The target is a lumazine-binding protein, or one domain of it: MRRSILFLFLLSLSLPAISQDKEMVTQTLNYYLDGGTNNDFETLKKAFHDNATMKYIGADGYTEVNAINFFKGIMKPGPKQNRETRITHLDIMGNAAHARLEIIYKDFAFIDYMNLLKVDGEWKIVSKIFYRDNRK

The starting binder is a nanobody, numbered sequentially along its chain: QVQLAETGGGLVQPGGARTLSCAASESILSIPTVGWYRQAPGKPRELVAEITSRGRTKYGDSLKGRFTISRDNAANTVNLQMNNLAPEDTALYYCNARLDVYGIVYDYWGQGTQVTVSS

In silico complex, binder last:
């Protein structure tokens, strides 16, 4: 009597750590993008660290504000905005990340350059700089 | 949304002085441009003074030297000091918050505070 013992080799597959971070950073960026599109401040707020800054060149030159306070001040409930959003670049190294976003309206786009940190296991935007690209 | 509250209005004698204060539901000191405007009955609204977050000021053409706009960091207000008041200064005075983000303008107005100059 020959009993053949078949050894089944089970290969466990796990997602790479970079793939998990890419998905988590993308979720954080989508809180910002979708929160803005839906005029949903509470969703947008989830994307930002409490001390995050927004910076741009205003009429009086360099302007820097707290990002959450800025959006709380300007956002109001309303119909979904007619805009398209894209994440065009994402670079992740350890607990730091950089992203380029496009927010596209009919005649122009905002180009956002985001810096993110992983803070207590959660990815948060800590800096936003941006510019208006006229696309007529 | 930014909500603005003006205080300091009321009745004042000719030649008198008064300070108006503007506070915001958010920190007014983080708002890029804050201004005081006024409107007398039957007249258009006019700029009195504005101050930027960097501290630059601008005054209405006829008002420089009598009126001073400033930021008060301790009180978190933007103040308008009015000196040597005359009956023509009688108006409803409005606080304005302006954010100009690459040509997208967010303008917020208070309800106004009445200043009445009478003998």
């Amino acid at each position: 009597m020959r009993r053949s013992i078949l050894f089944l080799f089970l290969l466990s597959l796990s997602l790479p750590a970079i793939s998990q971070d890419k998905e988590m950073v993308t979720q954080t960026l989508n809180y910002y993008l979708d929160g803005g599109t839906n005029n949903d401040f509470e969703t947008l707020k989830k994307a930002f660290h409490d001390n995050a800054t927004m910076k741009y060149i205003g009429a009086d030159g360099y302007t820097e504000v707290n990002a959450i306070n800025f959006f709380k001040g300007i956002m109001k409930p309303g119909p979904k905005q007619n805009r398209e959003t894209r994440i065009t670049h994402l670079d992740i190294m350890g607990n730091a990340a950089h992203a380029r976003l496009e927010i596209i309206y009919k005649d122009f786009a905002f180009i956002d350059y985001m810096n993110l940190l992983k803070v207590d296991g959660e990815w948060k935007i800590v800096s936003k700089i941006f510019y208006r690209d006229n696309r007529k | 949304q930014v909500q603005l509250a003006e205080t300091g209005g009321g009745l004042v004698q000719p030649g008198g002085a008064r300070t108006l204060s503007c506070a915001a539901s958010e920190s007014i000191l983080s708002i890029p441009t804050v201004g005081w405007y006024r409107q007398a009955p039957g007249k258009p609204r006019e700029l009195v003074a504005e101050i930027t977050s960097r501290g630059r000021t601008k005054y209405g053409d006829s008002l420089k030297g009598r009126f001073t706009i400033s930021r008060d960091n301790a009180a978190n207000t933007v103040n308008l000091q009015m000196n040597n008041l005359a009956p023509e200064d009688t108006a409803l005075y409005y606080c304005n918050a302006r954010l100009d983000v690459y040509g997208i303008v967010y303008d917020y107005w208070g309800q106004g505070t009445q200043v009445t100059v009478s003998s």

All structures and binding effects described here are computed predictions, and none has been measured.

The first mutant changes binder Arg56 to Ser in CDR2 and Asp100 to Ser in CDR3. These edits greatly weaken predicted affinity for the target. Arg56 had formed a salt bridge with target Asp60, which a short, neutral serine cannot replace, while Asp100 only grazed target Tyr56. The mutant cannot be placed reliably on the target, and neither edit can be blamed alone. The starting design remains the reference, the best design so far.

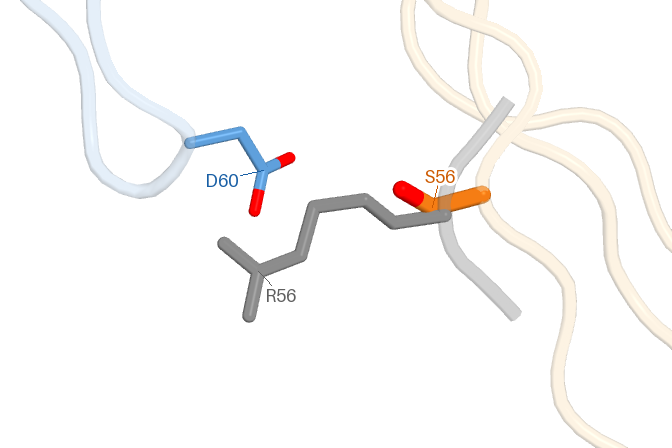
Binder Arg56 to Ser beside target Asp60, with the old side chain gray, the new one orange and target residues blue. Only one of the repeated predictions is pictured each time, with dashes for its possible hydrogen bonds; only those that persist from model to model count as bonds in the text.

With binder Arg56 to Lys and Tyr102 to Trp introduced, predicted affinity falls sharply. In the reference, Tyr102 of CDR3 nestles among target Tyr56, Phe110, Phe130, Tyr131 and Arg132, and hydrogen bonds to the backbone of target Ile57 and Phe130. Since lysine preserves the positive charge, the bulkier tryptophan is the likelier culprit, though there is no dependable structure to confirm it.

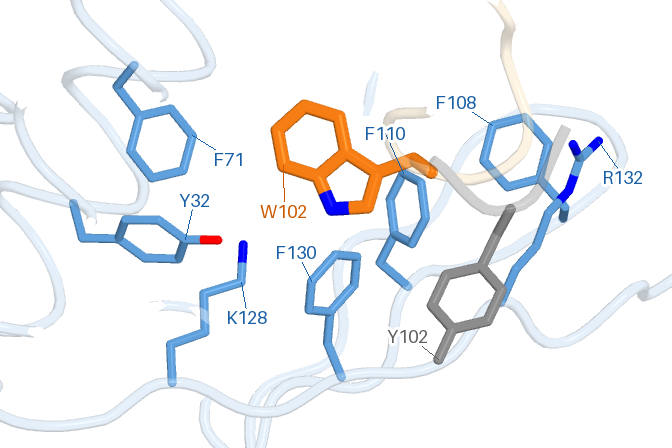
Binder Tyr102 to Trp, laid onto the reference pose, near target Phe108, Phe110, Phe130 and Arg132.

Against the target, the mutant combining Glu26 to Asp in CDR1 with Arg56 to Asn is predicted to perform worse than the reference. Binder residue 26 trades packing against target Lys72 for a hydrogen bond to target Asn69, and the salt bridge to target Asp60 disappears. The binder shifts, and despite new contacts elsewhere, its Gln1 and Val2 lose their backbone hydrogen bonds to target Lys72 and Gly73.

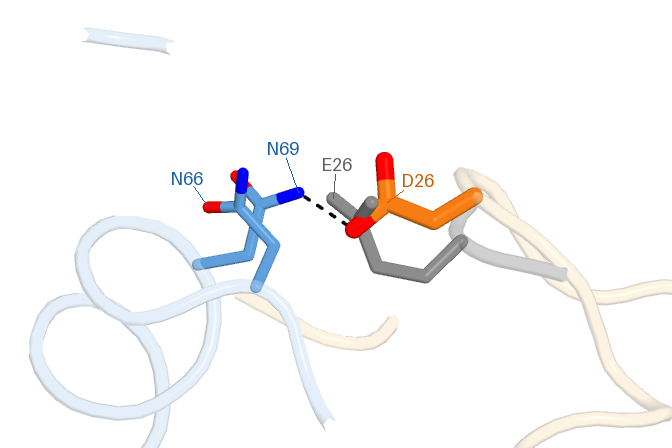
Binder Glu26 to Asp near target Asn66 and Asn69, with the old binder laid onto the new pose.

For binder Val101 to Ile with Tyr106 to Phe, both in CDR3, the computed result is parity with the reference. Isoleucine, branched like valine, keeps the contacts with target Tyr56, Phe70 and Phe130. Binder residue 106 lets go of target Ile74, but binder Leu99 now reaches that side chain, which may compensate. Neither edit is kept.

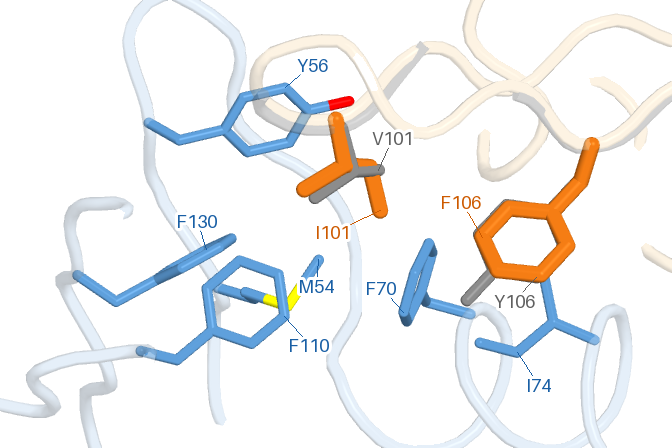
Binder Val101 to Ile and Tyr106 to Phe, with target Tyr56, Phe70, Ile74 and Phe130.

Taken together, binder Val101 to Phe and Ile104 to Leu are predicted to make binding far less tight. Val101 had rested against aromatic target side chains, and Ile104 against target Phe108 and Phe110. Both edits preserve hydrophobicity, so size or shape is the probable problem, but the mutant has no trustworthy pose to show which edit matters.

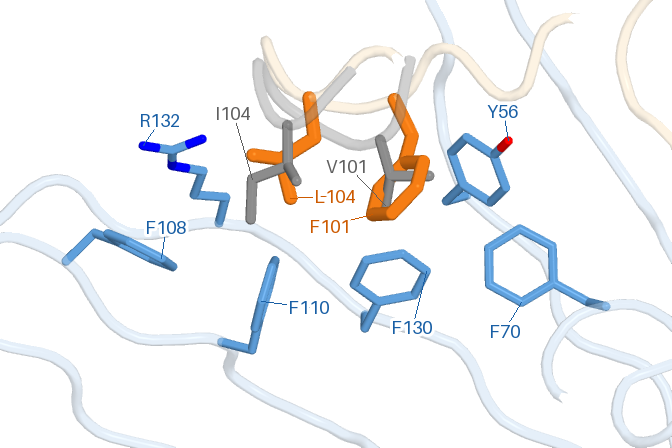
Binder Val101 to Phe and Ile104 to Leu, with target Tyr56, Phe70, Phe108, Phe110 and Phe130.

As a variant of the reference, Arg56 to Asn alone is a weaker predicted binder. Asparagine still hydrogen bonds to target Asp60 but supplies neither the packing nor the salt bridge of arginine. This isolated edit suggests that a long, positive side chain suits the acidic target loop, at least in the starting binder.

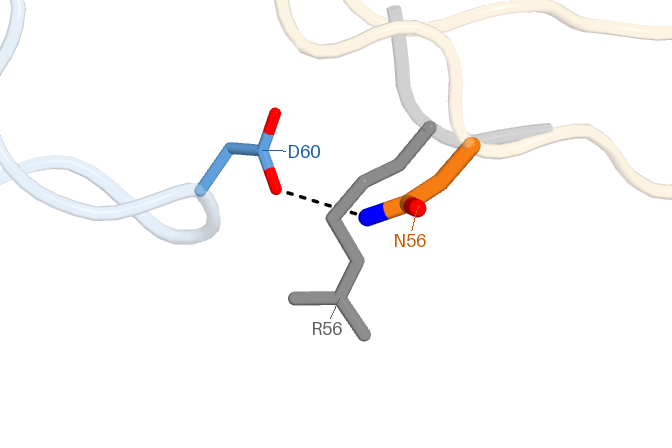
Binder Arg56 to Asn beside target Asp60.

The next mutant combines binder Ser30 to His, Asp100 to Met and Tyr108 to Ile, which together weaken predicted affinity. Binder residues 30 and 100 hardly engage the target before or after. Isoleucine has no hydroxyl to continue the hydrogen bond from Tyr108, in CDR3, to the backbone of target Gly73, and binder Arg56 stops packing against target Asp60. The share of each edit is unresolved.

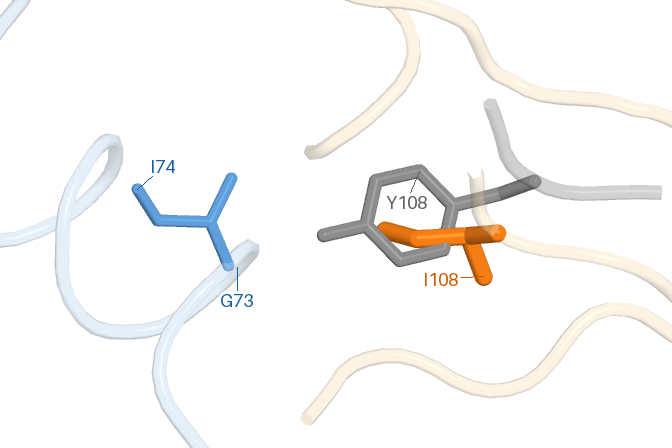
Binder Tyr108 to Ile beside target Gly73 and Ile74.

With binder Glu26 to Arg and Tyr108 to Met introduced, predicted affinity holds steady. The binder adopts a different pose, in which Arg26 hydrogen bonds to the backbone of target Tyr62 and Met108 merely brushes target Val65. The former contacts of these positions with target Lys72 and Gly73 thus seem dispensable in this arrangement. The reference is unchanged.

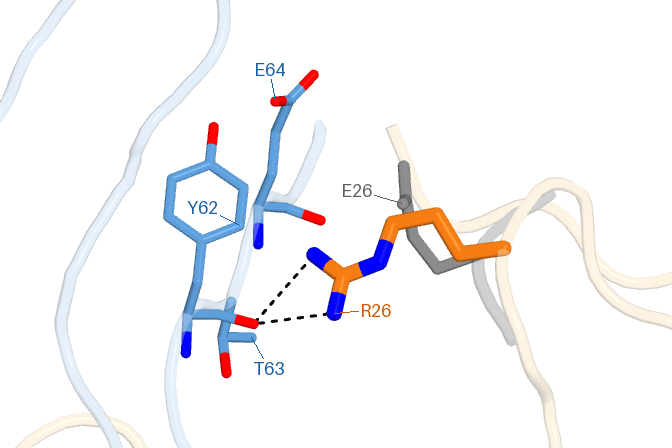
Binder Glu26 to Arg near target Tyr62, Thr63 and Glu64, with the old binder laid onto the new pose.

Against the target, the mutant carrying Pro32 to Trp, Leu99 to Phe and Tyr102 to Leu is predicted to perform better than the reference. In CDR1, Trp32 lies against target Ile74, whereas proline touched target Thr63. In CDR3, Phe99 covers target Thr63 as well as Phe70, and Leu102 retains tyrosine's packing partners without its side-chain hydrogen bonds. Broader hydrophobic contact may outweigh a looser hold on target Asp60, though no single edit can be credited. This mutant becomes the reference.

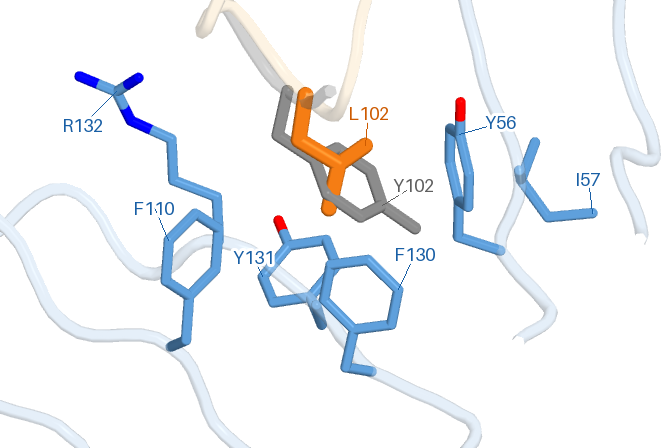
Binder Tyr102 to Leu among target Tyr56, Ile57, Phe110, Phe130, Tyr131 and Arg132.

For the reversal of binder Leu102 to Tyr, computed binding is level with the new reference. The hydrogen bonds to the backbone of target Ile57 and Phe130 return. However, binder Asp100 loses a backbone hydrogen bond to target Tyr56, and binder Tyr106 leaves target Phe70. Gains and losses plausibly cancel, and Leu102 stays.

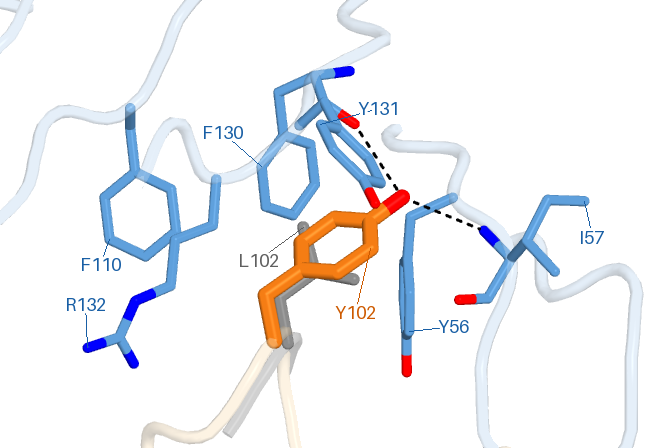
Binder Leu102 to Tyr among target Tyr56, Ile57, Phe110, Phe130, Tyr131 and Arg132.

Taken as a pair, binder Val101 to Ile and Leu102 to Tyr are expected to give binding about as tight as that of the reference. Tyrosine makes much the same exchange as before, while Ile101 touches target Tyr56 and Phe130 but not Phe70. The extra carbon again appears tolerated without benefit, and neither edit is carried forward.

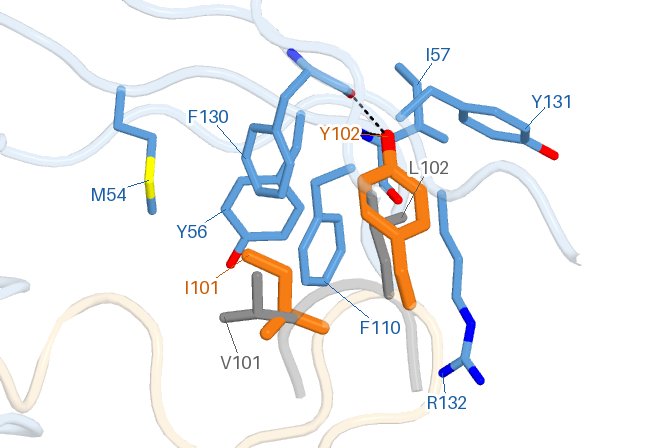
Binder Leu102 to Tyr and Val101 to Ile, with target Met54, Tyr56, Ile57, Phe110 and Phe130.

As a variant of the reference, Arg56 to Gln is modelled as an equally effective binder. Glutamine gives up the salt bridge to target Asp60 and finds no lasting partner. Arginine had already stopped packing against Asp60 in this reference, which may explain why replacing it costs less than it did earlier. Arg56 is retained, though its charge is apparently not essential here.

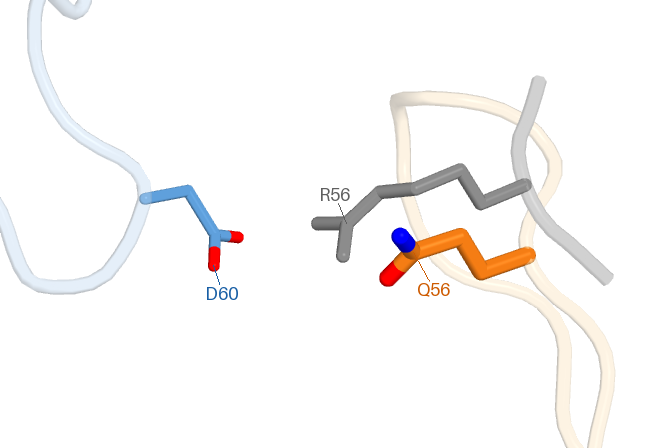
Binder Arg56 to Gln near target Asp60.

Changing binder Arg54 to Lys in CDR2 together with Phe99 to Leu improves predicted affinity. Lys54 only skims target Asp60 and Tyr62, where arginine hydrogen bonded to the Tyr62 backbone. Leu99 keeps target Phe70 but releases target Thr63. These are mostly losses, so the contacts do not explain the gain. Both edits join Trp32 and Leu102 in the reference.

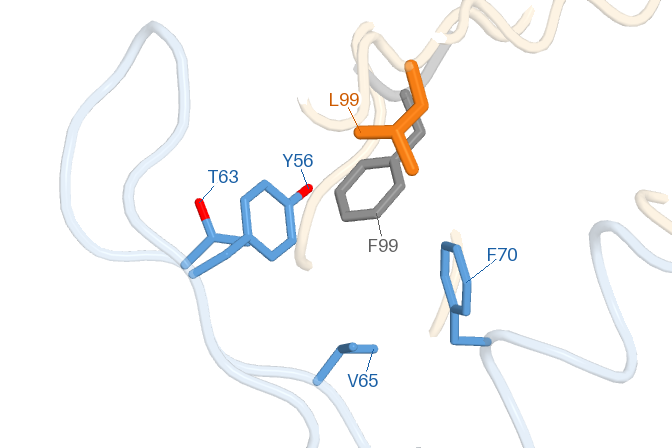
Binder Phe99 to Leu near target Tyr56, Thr63, Val65 and Phe70.

With binder Leu102 to Gly introduced, predicted affinity falls. The backbone hydrogen bond to target Arg132 survives, since it needs no side chain, but the packing against target Tyr56, Phe110, Phe130, Tyr131 and Arg132 vanishes. This largely aromatic pocket seems to need filling, and glycine may also make CDR3 more flexible. The edit is dropped.

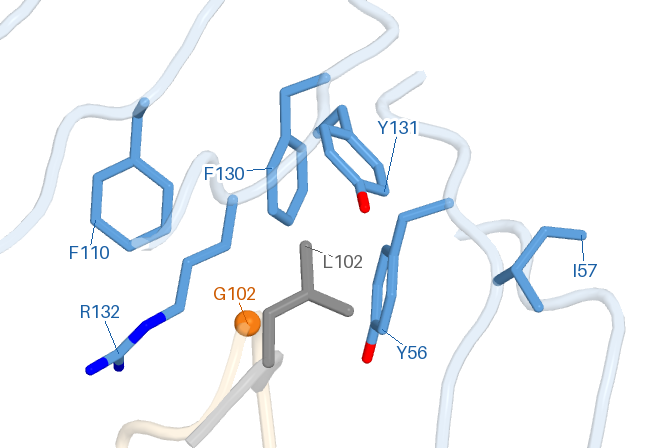
Binder Leu102 to Gly among target Tyr56, Phe110, Phe130, Tyr131 and Arg132.

Against the target, the mutant with Val101 to Met and Gly103 to Trp is predicted to perform far worse than the reference. Glycine scarcely met the target, whereas Trp103 presses against target Tyr56, Phe110, Phe130 and Arg132. The pose shifts, binder Leu102 loses its hold on those same aromatic rings, and Met101 lacks valine's contact with target Phe130. Tryptophan appears to compete with its neighbor for the pocket, although methionine may share the blame.

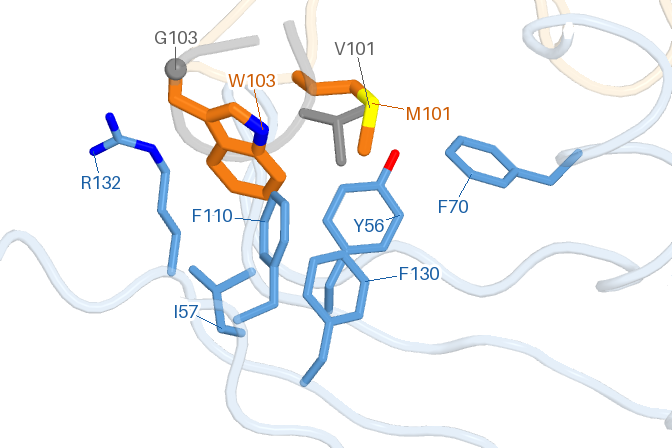
Binder Val101 to Met and Gly103 to Trp, with target Tyr56, Phe70, Phe110, Phe130 and Arg132.

When binder Leu102 to Tyr is examined again, now alongside Lys54 and Leu99, the result is a predicted gain over the reference. The ring fills the pocket, and the hydroxyl bonds to the backbone of target Ile57 and Phe130. In CDR1, Ile28 and Ile31 also gain contact with target Gly73 and Phe70, respectively. The contacts of binder Asp100 and Tyr106 that this edit previously sacrificed are already absent, which may be why it now pays. Tyr102 enters the reference.

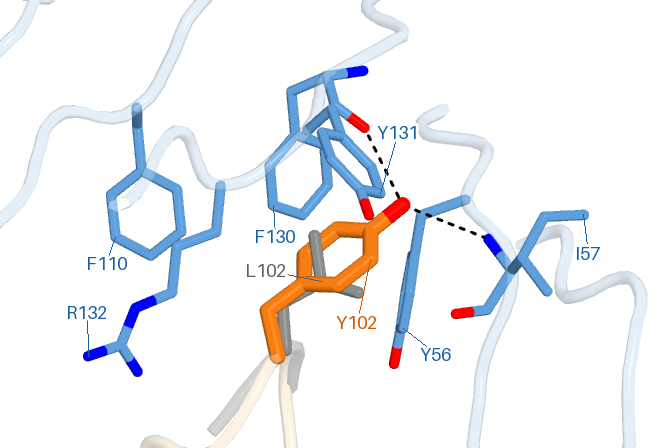
Binder Leu102 to Tyr beside target Tyr56, Ile57, Phe110, Phe130, Tyr131 and Arg132.

Taken alone, binder Trp32 to Phe is expected to give tighter binding than the reference. Tryptophan lay against target Gly73 and Ile74, yet phenylalanine has no persistent target contact. Binder Val2 and Glu26 settle against target Gly73, while binder Leu99 and Val101 leave target Phe70 and Glu26 loses a salt bridge to target Lys72. The smaller ring may help indirectly by letting the binder reseat on the target helix, but the contacts give no clear explanation. Phe32 is carried forward.

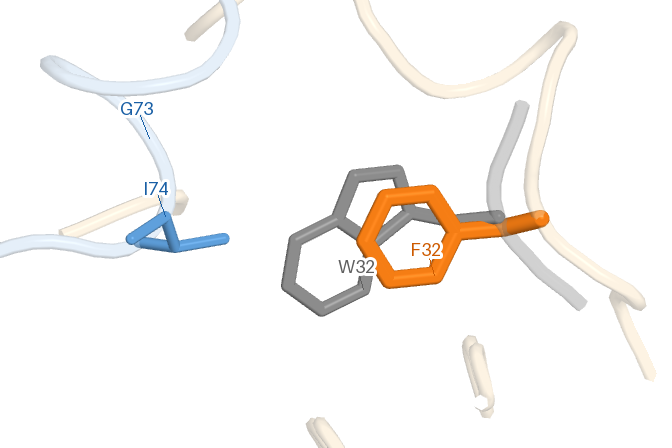
Binder Trp32 to Phe near target Gly73 and Ile74.

As a variant of this reference, Lys54 to Arg is predicted to be an equally effective binder. Both side chains lie against target Asp60. Lysine here hydrogen bonds to the backbone of target Tyr62, and arginine to that of Asp60, so either long, positive residue seems to serve in this setting. Lys54 stays.

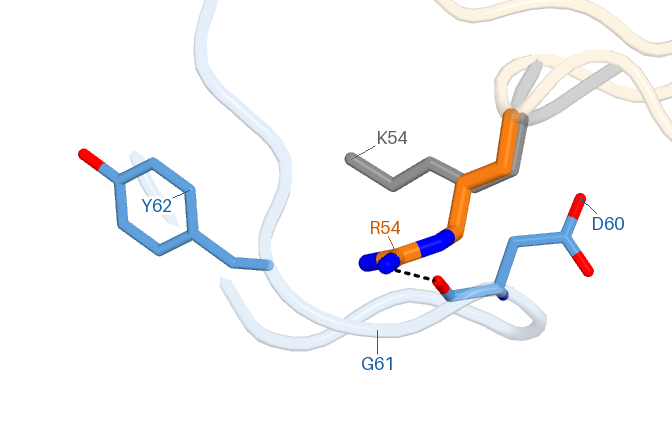
Binder Lys54 to Arg beside target Asp60, Gly61 and Tyr62.

The best design overall differs from the start by Pro32 to Phe and Arg54 to Lys, and is predicted to bind far better, with a confidently modelled interface: QVQLAETGGGLVQPGGARTLSCAASESILSIFTVGWYRQAPGKPRELVAEITSKGRTKYGDSLKGRFTISRDNAANTVNLQMNNLAPEDTALYYCNARLDVYGIVYDYWGQGTQVTVSS

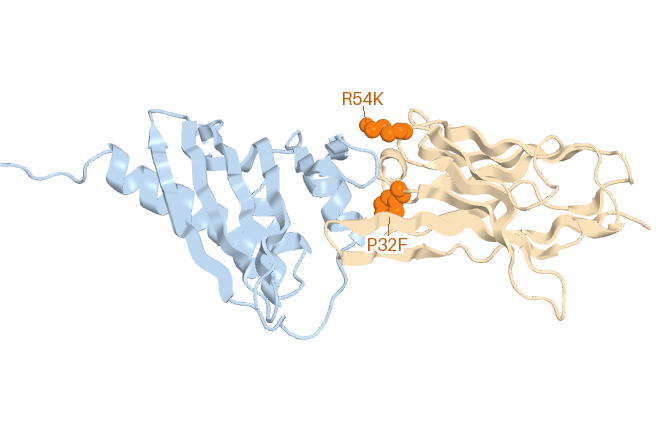
The whole final complex, with the target pale blue, the binder pale orange and the changed binder side chains, Phe32 and Lys54, as orange spheres.

The predictions favor a binder whose CDR3 fills the aromatic pocket on the target's strands. Binder position 102 needs a substantial side chain against target Tyr56, Phe110 and Phe130. Leucine serves, and tyrosine, which adds hydrogen bonds to the target backbone, matches or beats it when that is the only change. Around it, the favored binder residues are valine or isoleucine at 101, glycine at 103, and isoleucine at 104 against target Phe108 and Phe110.

Along the target helix from Asn69 to Ile74, the favored design packs with binder Val2, Glu26, Ile28, Ile31 and Tyr106, and phenylalanine is preferred to tryptophan at binder position 32 despite making no stable contact. Near target Asp60, it offers polar and positive CDR2 residues in Thr52, Lys54 and Arg56, although the value of particular side chains at 54 and 56 depends on the rest of the binder.

The predictions argue against emptying the pocket with glycine at binder position 102, and probably against crowding it. Mutants containing Phe101, Trp102 or Trp103 all fare far worse, though each carries a second edit. Extra contacts do not guarantee better predicted binding, and an edit that is neutral in one binder can help once other positions have changed.